Designing a nanobody against a Bacteroidales conserved domain protein

The target was a conserved domain protein from Bacteroidales, and the sequence used may represent just one domain of it.

Target sequence: MERNDLVLYLDIPEFSEALYASKWHSDIVLPQAGDNIYPESLLSEKVLAMLETVPAGEVWEDLKDDSRTMRRVMEHELFRVTERGFYLRRDGALCCTLTLQRYRVYDAEKRAKTEVPTSY

The binder was a 122-residue nanobody (VHH), numbered here sequentially along its chain.

Starting sequence: QVQLVESGGGLVQAGASLRLSCAASGSISTKRLQTMGWYRQAPGKQRELVAAINSKYDYTNYADSVKGRFTISRDRAKNMVYLQMNSLKPEDTAVYYCNFLKLKRFYEEDSWGQGTQVTVSS

Here is the predicted structure of the unmutated complex.
Amino acid sequence: MERNDLVLYLDIPEFSEALYASKWHSDIVLPQAGDNIYPESLLSEKVLAMLETVPAGEVWEDLKDDSRTMRRVMEHELFRVTERGFYLRRDGALCCTLTLQRYRVYDAEKRAKTEVPTSY
Amino acid sequence: QVQLVESGGGLVQAGASLRLSCAASGSISTKRLQTMGWYRQAPGKQRELVAAINSKYDYTNYADSVKGRFTISRDRAKNMVYLQMNSLKPEDTAVYYCNFLKLKRFYEEDSWGQGTQVTVSS
């Protein structure tokens, strides 16, 4: 294999820009839809330093009063992979984009749709 | 392409202050995925973050070792970023690099200055 391994990106829809997961490599299992991950560990220190300058409330409406940064949310909260997409970049690199949702939001939405009683 | 030129380094004694300046040229926008900042590298060590400021939010990130002593600021009209370094210690001795980081949809893009030496003697 040339040095053109699969290129991984993380897409957080509320953030509008994909994040290059430069610490991912082929020895790490590639996440798939339905998996839950901690995405902070896949990002470079330069990207993390930048995300430490992004207030969480500017990304996620439910965190409007939260004092954390986007980096800290991504470090401490689990994210669910809701979708995985593959494409070829113009230079021939195979790319994968993982669409991520904060697990707390996914879980809360799933519980709200569930009508099964939990009593006893 | 952003080009960065640092100035303001030098030799000082412990307890002194220095102000580093970074002039940026080229096209700069106010995007949430953009920062300017300062990194430093001491001999035999890896380059480490000192301070960064978001292009849009005026929100800052400081290394723990410099919190309360260093202040990052900018002048948007002049495309300048500054690092005010107070209460300098010998362990602050390093080459200080100005950095511009912009995240593009599918890759990182960053620019680095040539570096300016800061030496703090006891």
């Amino acid at each position: 294999m040339e040095r053109n391994d699969l290129v991984l990106y993380l897409d957080i829809p509320e953030f509008s820009e994909a994040l290059y997961a430069s610490k991912w490599h082929s020895d790490i299992v590639l996440p798939q839809a339905g998996d839950n991950i901690y995405p902070e560990s896949l990002l470079s220190e330069k990207v993390l330093a930048m995300l430490e300058t992004v207030p969480a409330g500017e990304v996620w409406e439910d965190l409007k009063d939260d004092s954390r940064t986007m980096r800290r949310v991504m470090e401490h909260e689990l994210f669910r992979v809701t979708e995985r997409g593959f494409y070829l970049r113009r230079d021939g690199a195979l790319c994968c984009t993982l669409t991520l949702q904060r697990y707390r939001v996914y879980d809360a939405e799933k519980r709200a749709k569930t009508e099964v009683p939990t009593s006893y | 392409q952003v080009q960065l030129v640092e100035s303001g380094g030098g030799l000082v004694q412990a307890g002194a202050s220095l102000r580093l300046s970074c002039a940026a040229s080229g096209s700069i926008s106010t995007k949430r995925l953009q920062t300017m900042g300062w990194y430093r590298q001491a001999p035999g060590k890896q380059r480490e973050l000192v301070a960064a400021i978001n292009s849009k939010y005026d929100y800052t990130n400081y290394a723990d070792s410099v919190k309360g002593r260093f202040t990052i600021s900018r002048d948007r009209a002049k495309n300048m970023v500054y690092l005010q370094m107070n209460s300098l210690k010998p362990e602050d001795t390093a080459v200080y690099y100005c950095n511009f980081l912009k995240l593009k949809r599918f890759y990182e893009e960053d620019s680095w200055g040539q570096g300016t030496q800061v030496t703090v003697s006891s």

The site on the target included helical residues (K46, V47, A49, M50, E52, T53, E58), loop residues (F15 through Y20, V54, P55) and strand residues (Y9, Y87, R89, T97). All structures and outcomes below were computed, and none was tested by experiment. Each trial mutated the parent sequence, meaning the best design up to that point, and was compared with it.

Trial 1. The binder was altered by L33V in CDR1 and Y57R and Y59S in CDR2, and its predicted grip on the target loosened sharply. In the parent, L33 lay against target F15, E17 and M50, Y57 against target V54, P55 and E58, and Y59 against target T53, P55 and T69. The variant could not be placed reliably, so its contacts were unknown. Removing two aromatic rings while shortening the leucine may have cost too much nonpolar surface.

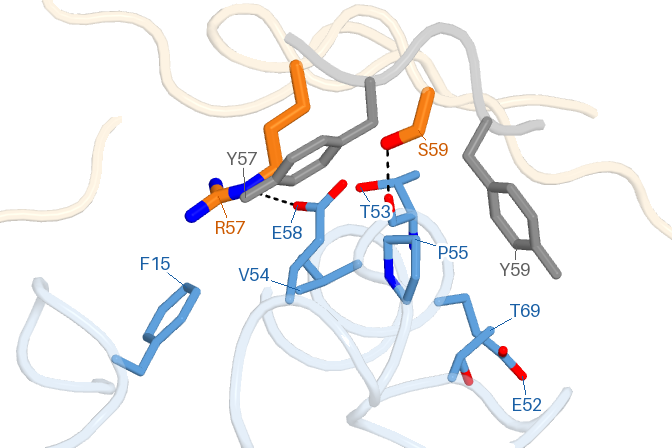
Y57R and Y59S near target T53, V54, P55 and E58, with old side chains in gray, new ones in orange and target residues in blue. Throughout, dashed lines are the polar contacts of just the one model drawn; the description keeps to bonds found in a majority of the models.

Trial 2. Carrying Y59F in CDR2 and F106I in CDR3, the binder was predicted to bind far worse than the parent sequence. No dependable model of the complex emerged. Position 59 lost only a hydroxyl, whereas position 106 lost the ring that had rested on target Y9 and Y87. A branched isoleucine may be a poor partner for those flat tyrosines, although the two mutations were not tested separately.

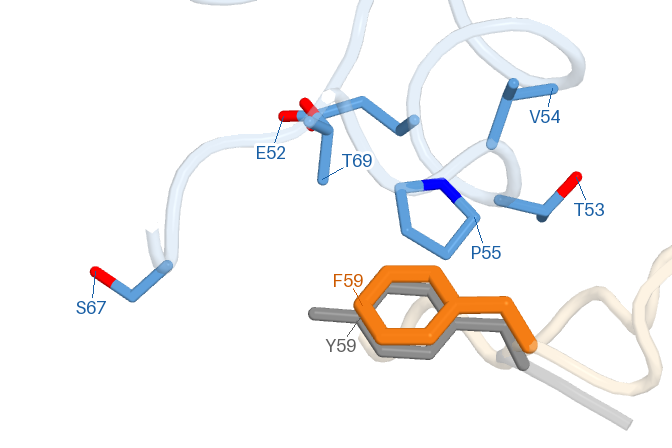
Y59F beside target T53, P55 and T69.

Trial 3. L101F, within CDR3, favored binding in the prediction. The leucine had touched target K46 and M50, and the phenylalanine kept these while also reaching target V47. The larger ring probably covered this helix face better, since even lysine offers a nonpolar stem to lie against. Binder Y39 now met target K46 and binder N99 hydrogen-bonded to it, while binder L49 left target A49 and binder D110 stopped packing against target K46. This variant became the parent sequence.

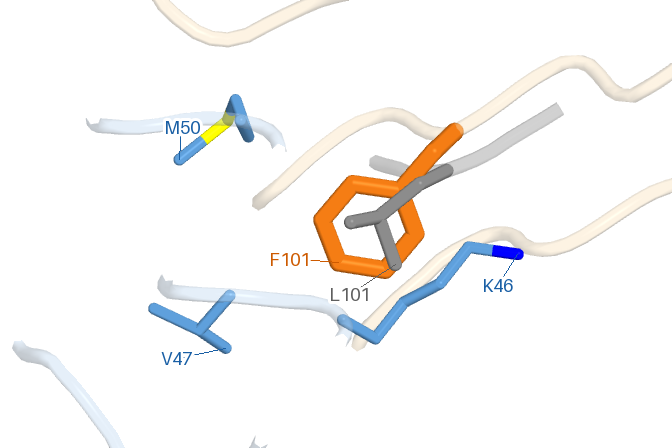
L101F against target K46, V47 and M50.

Trial 4. With N54S in CDR2 and the reversion F101L, computed affinity fell steeply. Binder N54 had sat against target T53, hydrogen-bonding to its side chain and backbone, and binder F101 had covered target K46, V47 and M50. The variant had no trustworthy placement. Undoing the previous gain probably contributed, but the serine's share could not be read from this trial alone.

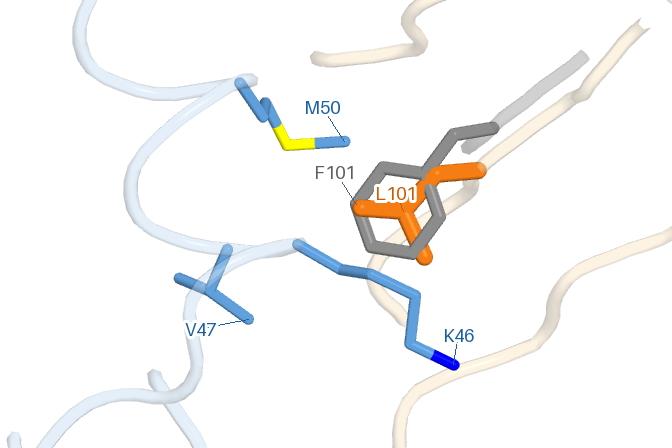
F101L beside target K46, V47 and M50.

Trial 5. The binder was changed by N54S alone, and its modelled hold on the target weakened. Serine kept the hydrogen bond to the backbone of target T53, but lost the side-chain bond and the close fit against that residue, presumably because it was too short. Elsewhere, binder L33 gained contact with target M50, while hydrogen bonds from binder R32 to the target E58 backbone and from the binder R105 backbone to target E17 disappeared. The loss was milder than in trial 4, again pointing to the value of F101.

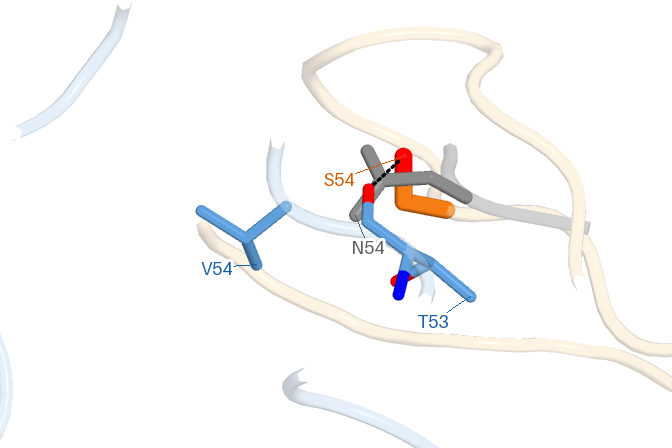
N54S next to target T53 and V54.

Trial 6. Bearing Y57F and Y59T in CDR2 and F106Y in CDR3, the binder was expected to bind better than the parent sequence. F57 stayed on target P55 and E58 but no longer touched target V54. T59 traded the tyrosine's broad contact for a hydrogen bond to the backbone of target T53, and Y106 remained on target Y9 and Y87. The new bond may have helped, with rings preserved at 57 and 106, but no single mutation could be credited. All three were carried forward.

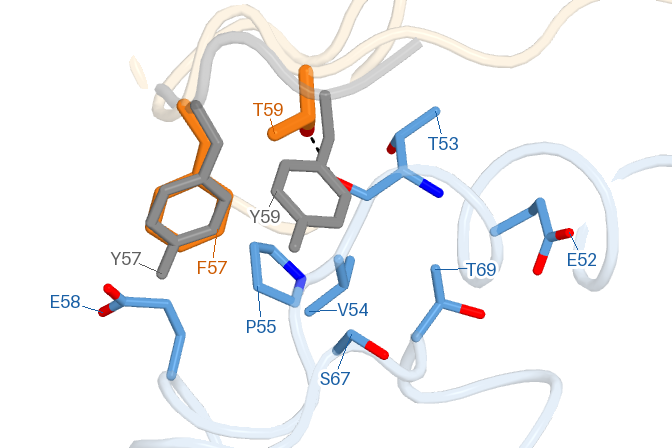
Y57F and Y59T near target T53, V54, P55 and E58.

Trial 7. F57K in CDR2, together with K104R and Y106T in CDR3, strongly disfavored predicted binding. K57 kept target E58 but lost target P55, and T106 touched target R89 instead of Y9 and Y87. Position 104 went from grazing target E17 to having no lasting contact. Binder R32 exchanged its hydrogen bonds to the backbone of target E14, F15 and E58 for a salt bridge with target E17, and the binder R105 backbone bonded to target Y9. These new polar contacts apparently could not make up for the missing rings.

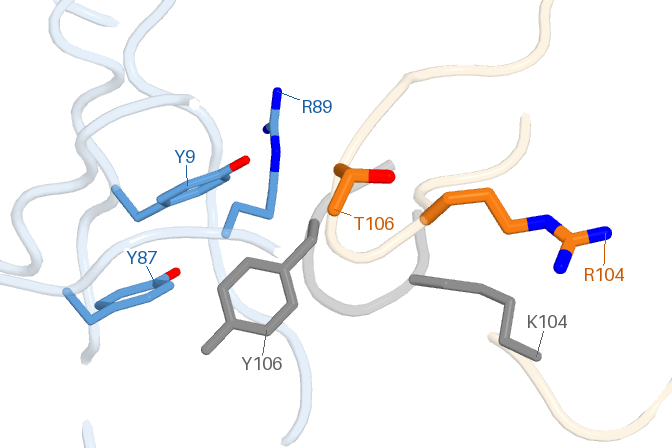
Y106T and K104R, with target Y9, Y87 and R89.

Trial 8. With L33P and Q34S in CDR1, predicted affinity rose. Proline met the same target residues as leucine had, F15, E17 and M50, and position 34 still only brushed target M50. Binder R32 gave up its hydrogen bonds to the target backbone to lie against target E17 and form a salt bridge with it, and binder L103 also reached that glutamate. Proline restricts the backbone and may have settled the loop in a useful shape, though its effect was not separated from the serine's. The variant became the parent sequence.

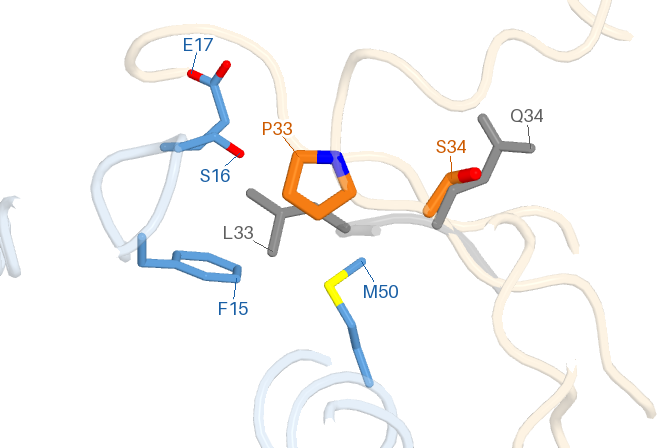
L33P and Q34S near target F15, E17 and M50.

Trial 9. The binder received S29D in CDR1 and K104Q in CDR3, and its computed grip stayed about as it was. Neither residue at 29 made lasting contact with the target, and Q104 skimmed target E17 just as the lysine had. Binder R32 stopped packing against target E17, at no evident cost. Both positions seemed too peripheral for these charge changes to matter, and the parent was retained.

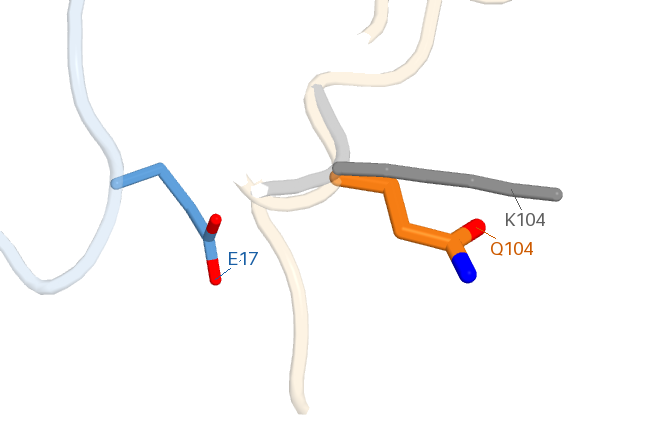
K104Q beside target E17.

Trial 10. Carrying K56L in CDR2 and K104Q and R105S in CDR3, the binder was predicted to bind worse than the parent sequence. Position 56 stayed clear of the target, position 104 remained marginal, and S105 kept the hydrogen bond to target E17, which used the binder's backbone. The contacts did not explain the decline. Removing three positive charges near an acidic target surface, or altering loop shape, may have played a part.

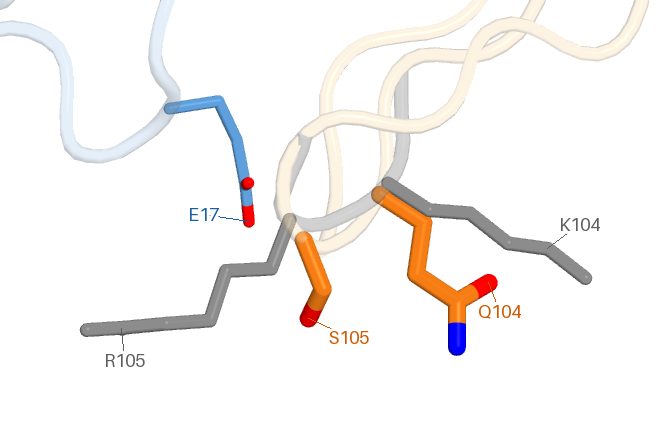
R105S and K104Q near target E17.

Trial 11. K104Q by itself, in CDR3, had an essentially neutral influence on modelled binding. Glutamine, like lysine, made only glancing contact with target E17, and binder R32 again lost its packing there. The decline in trial 10 therefore probably involved K56L, R105S or the combination. The parent sequence was kept.

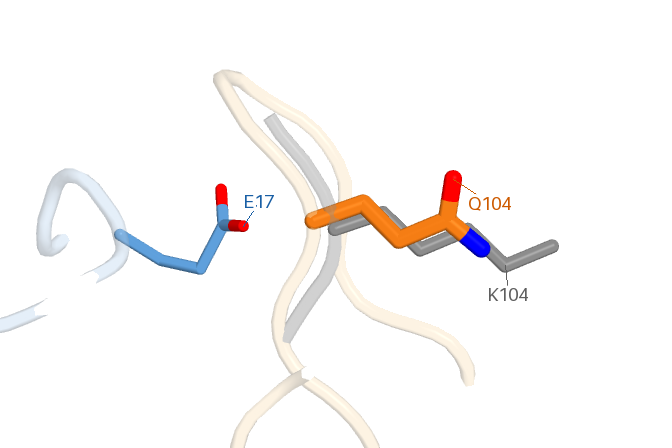
K104Q alone, shown with target E17.

Trial 12. With E108R in CDR3, expected affinity dropped sharply. The glutamate had only grazed target Y20 and V47, whereas the arginine lay against target Y20, so closer contact did not mean a better design. Binder R32 lost its packing on target E17, but that had also happened in the neutral trials. The contacts thus left the drop unexplained. One possibility was that reversing the charge disturbed a loop already holding K102, K104 and R105.

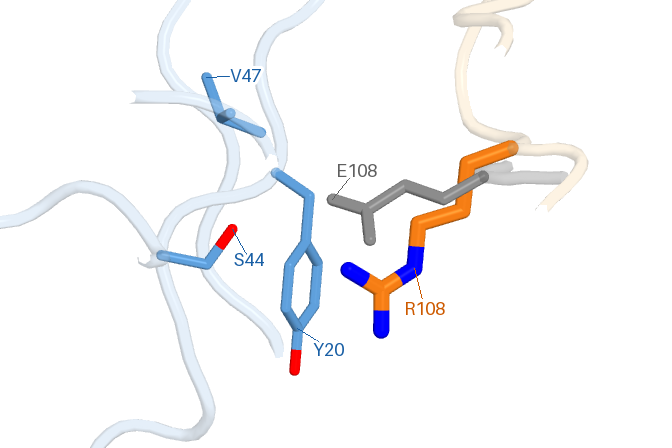
E108R near target Y20, S44 and V47.

Trial 13. The binder was altered by N61G in CDR2 and L103R in CDR3, and its predicted hold became much weaker. N61 had hydrogen-bonded to the backbone of target A49 and rested on target E52, while L103 had nestled against target F15, E17 and M50. The variant's position on the target was too uncertain to interpret. Glycine removed a bonding side chain and arginine brought charge to a largely nonpolar patch, so either could have been responsible.

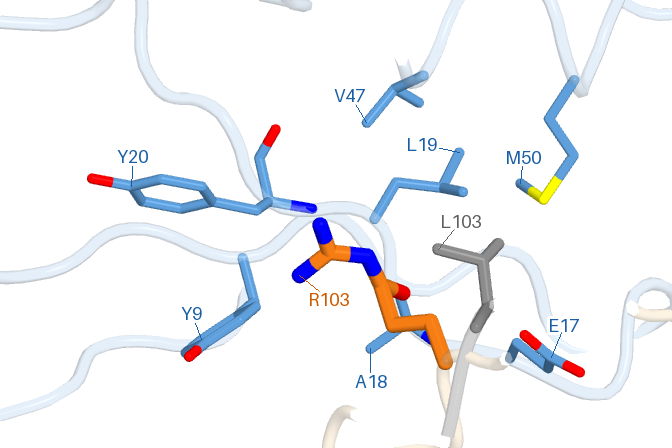
L103R among target E17, A18, L19, V47 and M50.

Trial 14. Bearing N54L in CDR2 and Y106K in CDR3, the binder was computed to bind far worse than the parent sequence. No reliable complex was obtained. Leucine is similar in size to asparagine but could not supply its side-chain hydrogen bond to target T53. Lysine lacked the ring that binder Y106 had set against target Y9, A18 and Y87. Both concerns agreed with earlier trials, though their shares remained unknown.

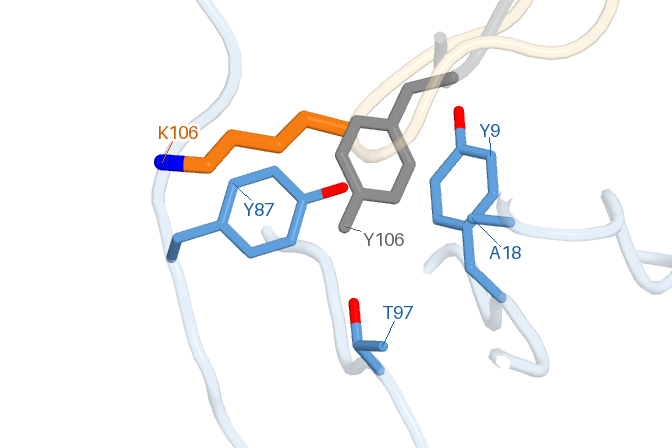
Y106K beside target Y9, A18, Y87 and T97.

Trial 15. F57D in CDR2 and N99K in CDR3 together weighed heavily against predicted binding. Binder F57 had covered target P55 and E58, and binder N99 had hydrogen-bonded to target K46. The variant found no convincing placement. In the parent's arrangement, each mutation would have brought like charges together, aspartate near target E58 and lysine near target K46, which made repulsion a plausible cause.

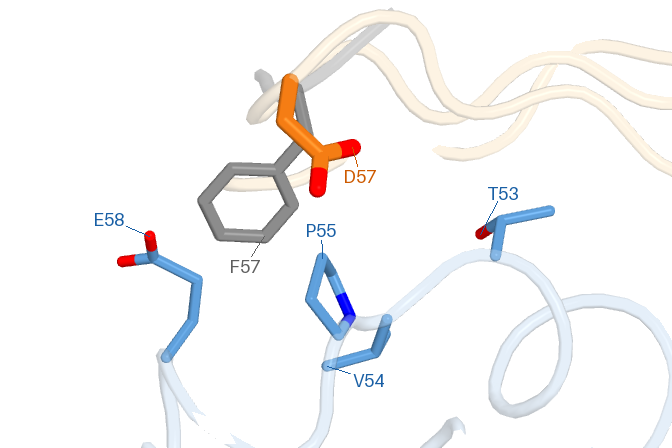
F57D laid onto the earlier design's pose, with target T53, V54, P55 and E58.

Trial 16. With S34K in CDR1 and N54S in CDR2, modelled affinity decreased greatly. K34 lost the serine's faint contact with target M50, and S54 only brushed target T53, without a hydrogen bond. Binder Y39 and N99 also let go of target K46, suggesting a wider shift of the interface. The fall exceeded that for N54S alone, so the lysine may have added to it, although the parent had changed since trial 5.

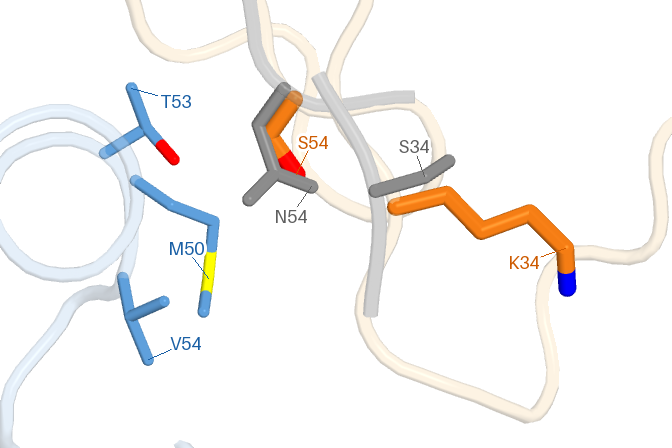
N54S and S34K near target M50, T53 and V54.

Trial 17. The binder was modified by R32V in CDR1 and K102Q in CDR3, and its predicted grip loosened. Valine still touched target E17 but, being uncharged, could not keep the salt bridge. Position 102 barely reached target M50 with either side chain. The lost charge pair was the most visible explanation, though K102Q may have contributed.

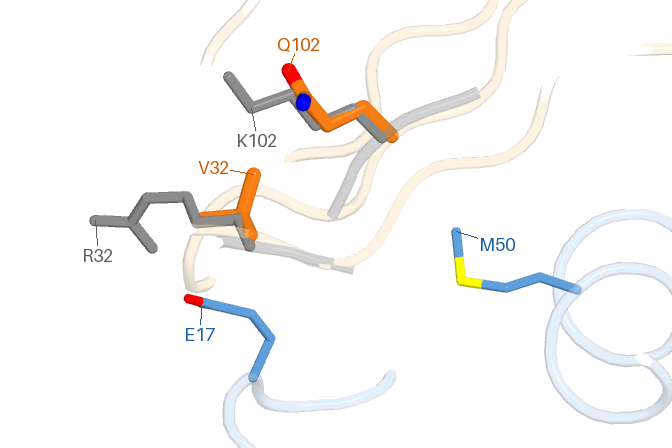
R32V and K102Q with target E17 and M50.

Trial 18. Carrying T35I in CDR1 and N99Y and Y106R in CDR3, the binder was expected to bind worse than the parent sequence. I35 extended its contact from target M50 to A49 and T53. R106 preserved the tyrosine's contacts with target Y9, A18 and Y87 and added a hydrogen bond to target T97, its flat guanidinium perhaps partly standing in for a ring. However, Y99 lost the hydrogen bond to target K46, binder Y39 left that lysine, and binder R32 stopped packing against target E17. The losses around target K46 may have outweighed the gains.

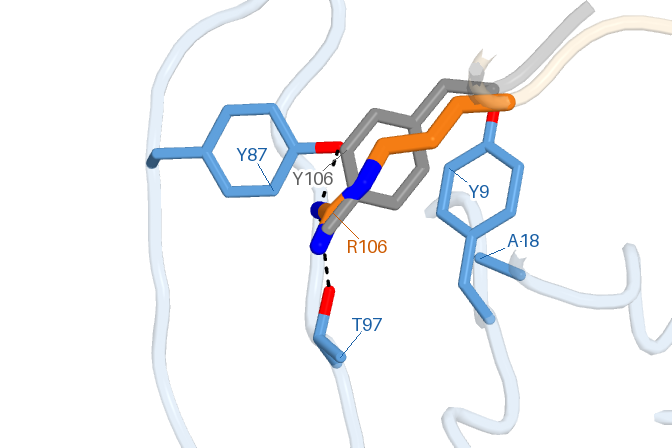
Y106R among target Y9, A18, Y87 and T97.

The best design overall came from trial 8 and carried L33P, Q34S, Y57F, Y59T, L101F and F106Y. It was predicted to bind far better than the starting nanobody, with a confidently modelled interface.

Final sequence: QVQLVESGGGLVQAGASLRLSCAASGSISTKRPSTMGWYRQAPGKQRELVAAINSKFDTTNYADSVKGRFTISRDRAKNMVYLQMNSLKPEDTAVYYCNFFKLKRYYEEDSWGQGTQVTVSS

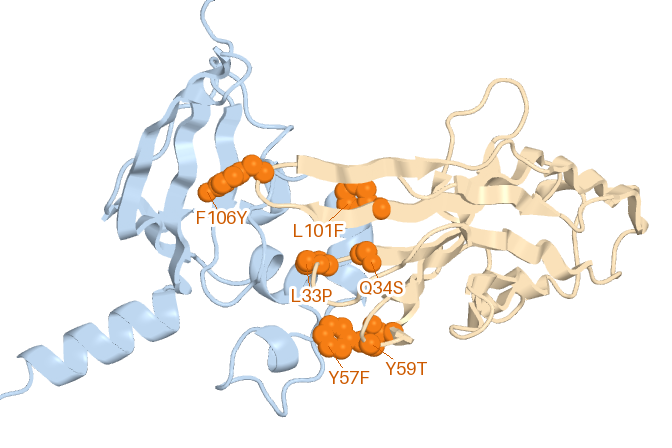
The whole final complex, with the target in pale blue, the binder in pale orange and side chains that differ from the start as orange spheres.

The predictions favored nonpolar cover around target M50, with binder F101 spanning target K46, V47 and M50, and binder P33 and L103 meeting target F15, E17 and M50. They also favored aromatic rings on either side, at binder 57 against target P55 and at binder 106 against target Y9 and Y87. Polar partners completed the interface: binder N54 and T59 for target T53, binder N61 for the target A49 backbone, binder N99 and D110 for target K46, and binder R32 for target E17. Single mutations directly supported phenylalanine at 101, asparagine at 54 and glutamate at 108, while the other preferences were inferred from grouped changes and modelled contacts.

Binder positions 29 and 104 tolerated the polar replacements in trial 9. The predictions argued against shortening N54 or putting arginine at 108 and, less directly, against charged residues at 57 or 103, nonaromatic residues at 106, and changes that broke the contacts with target K46.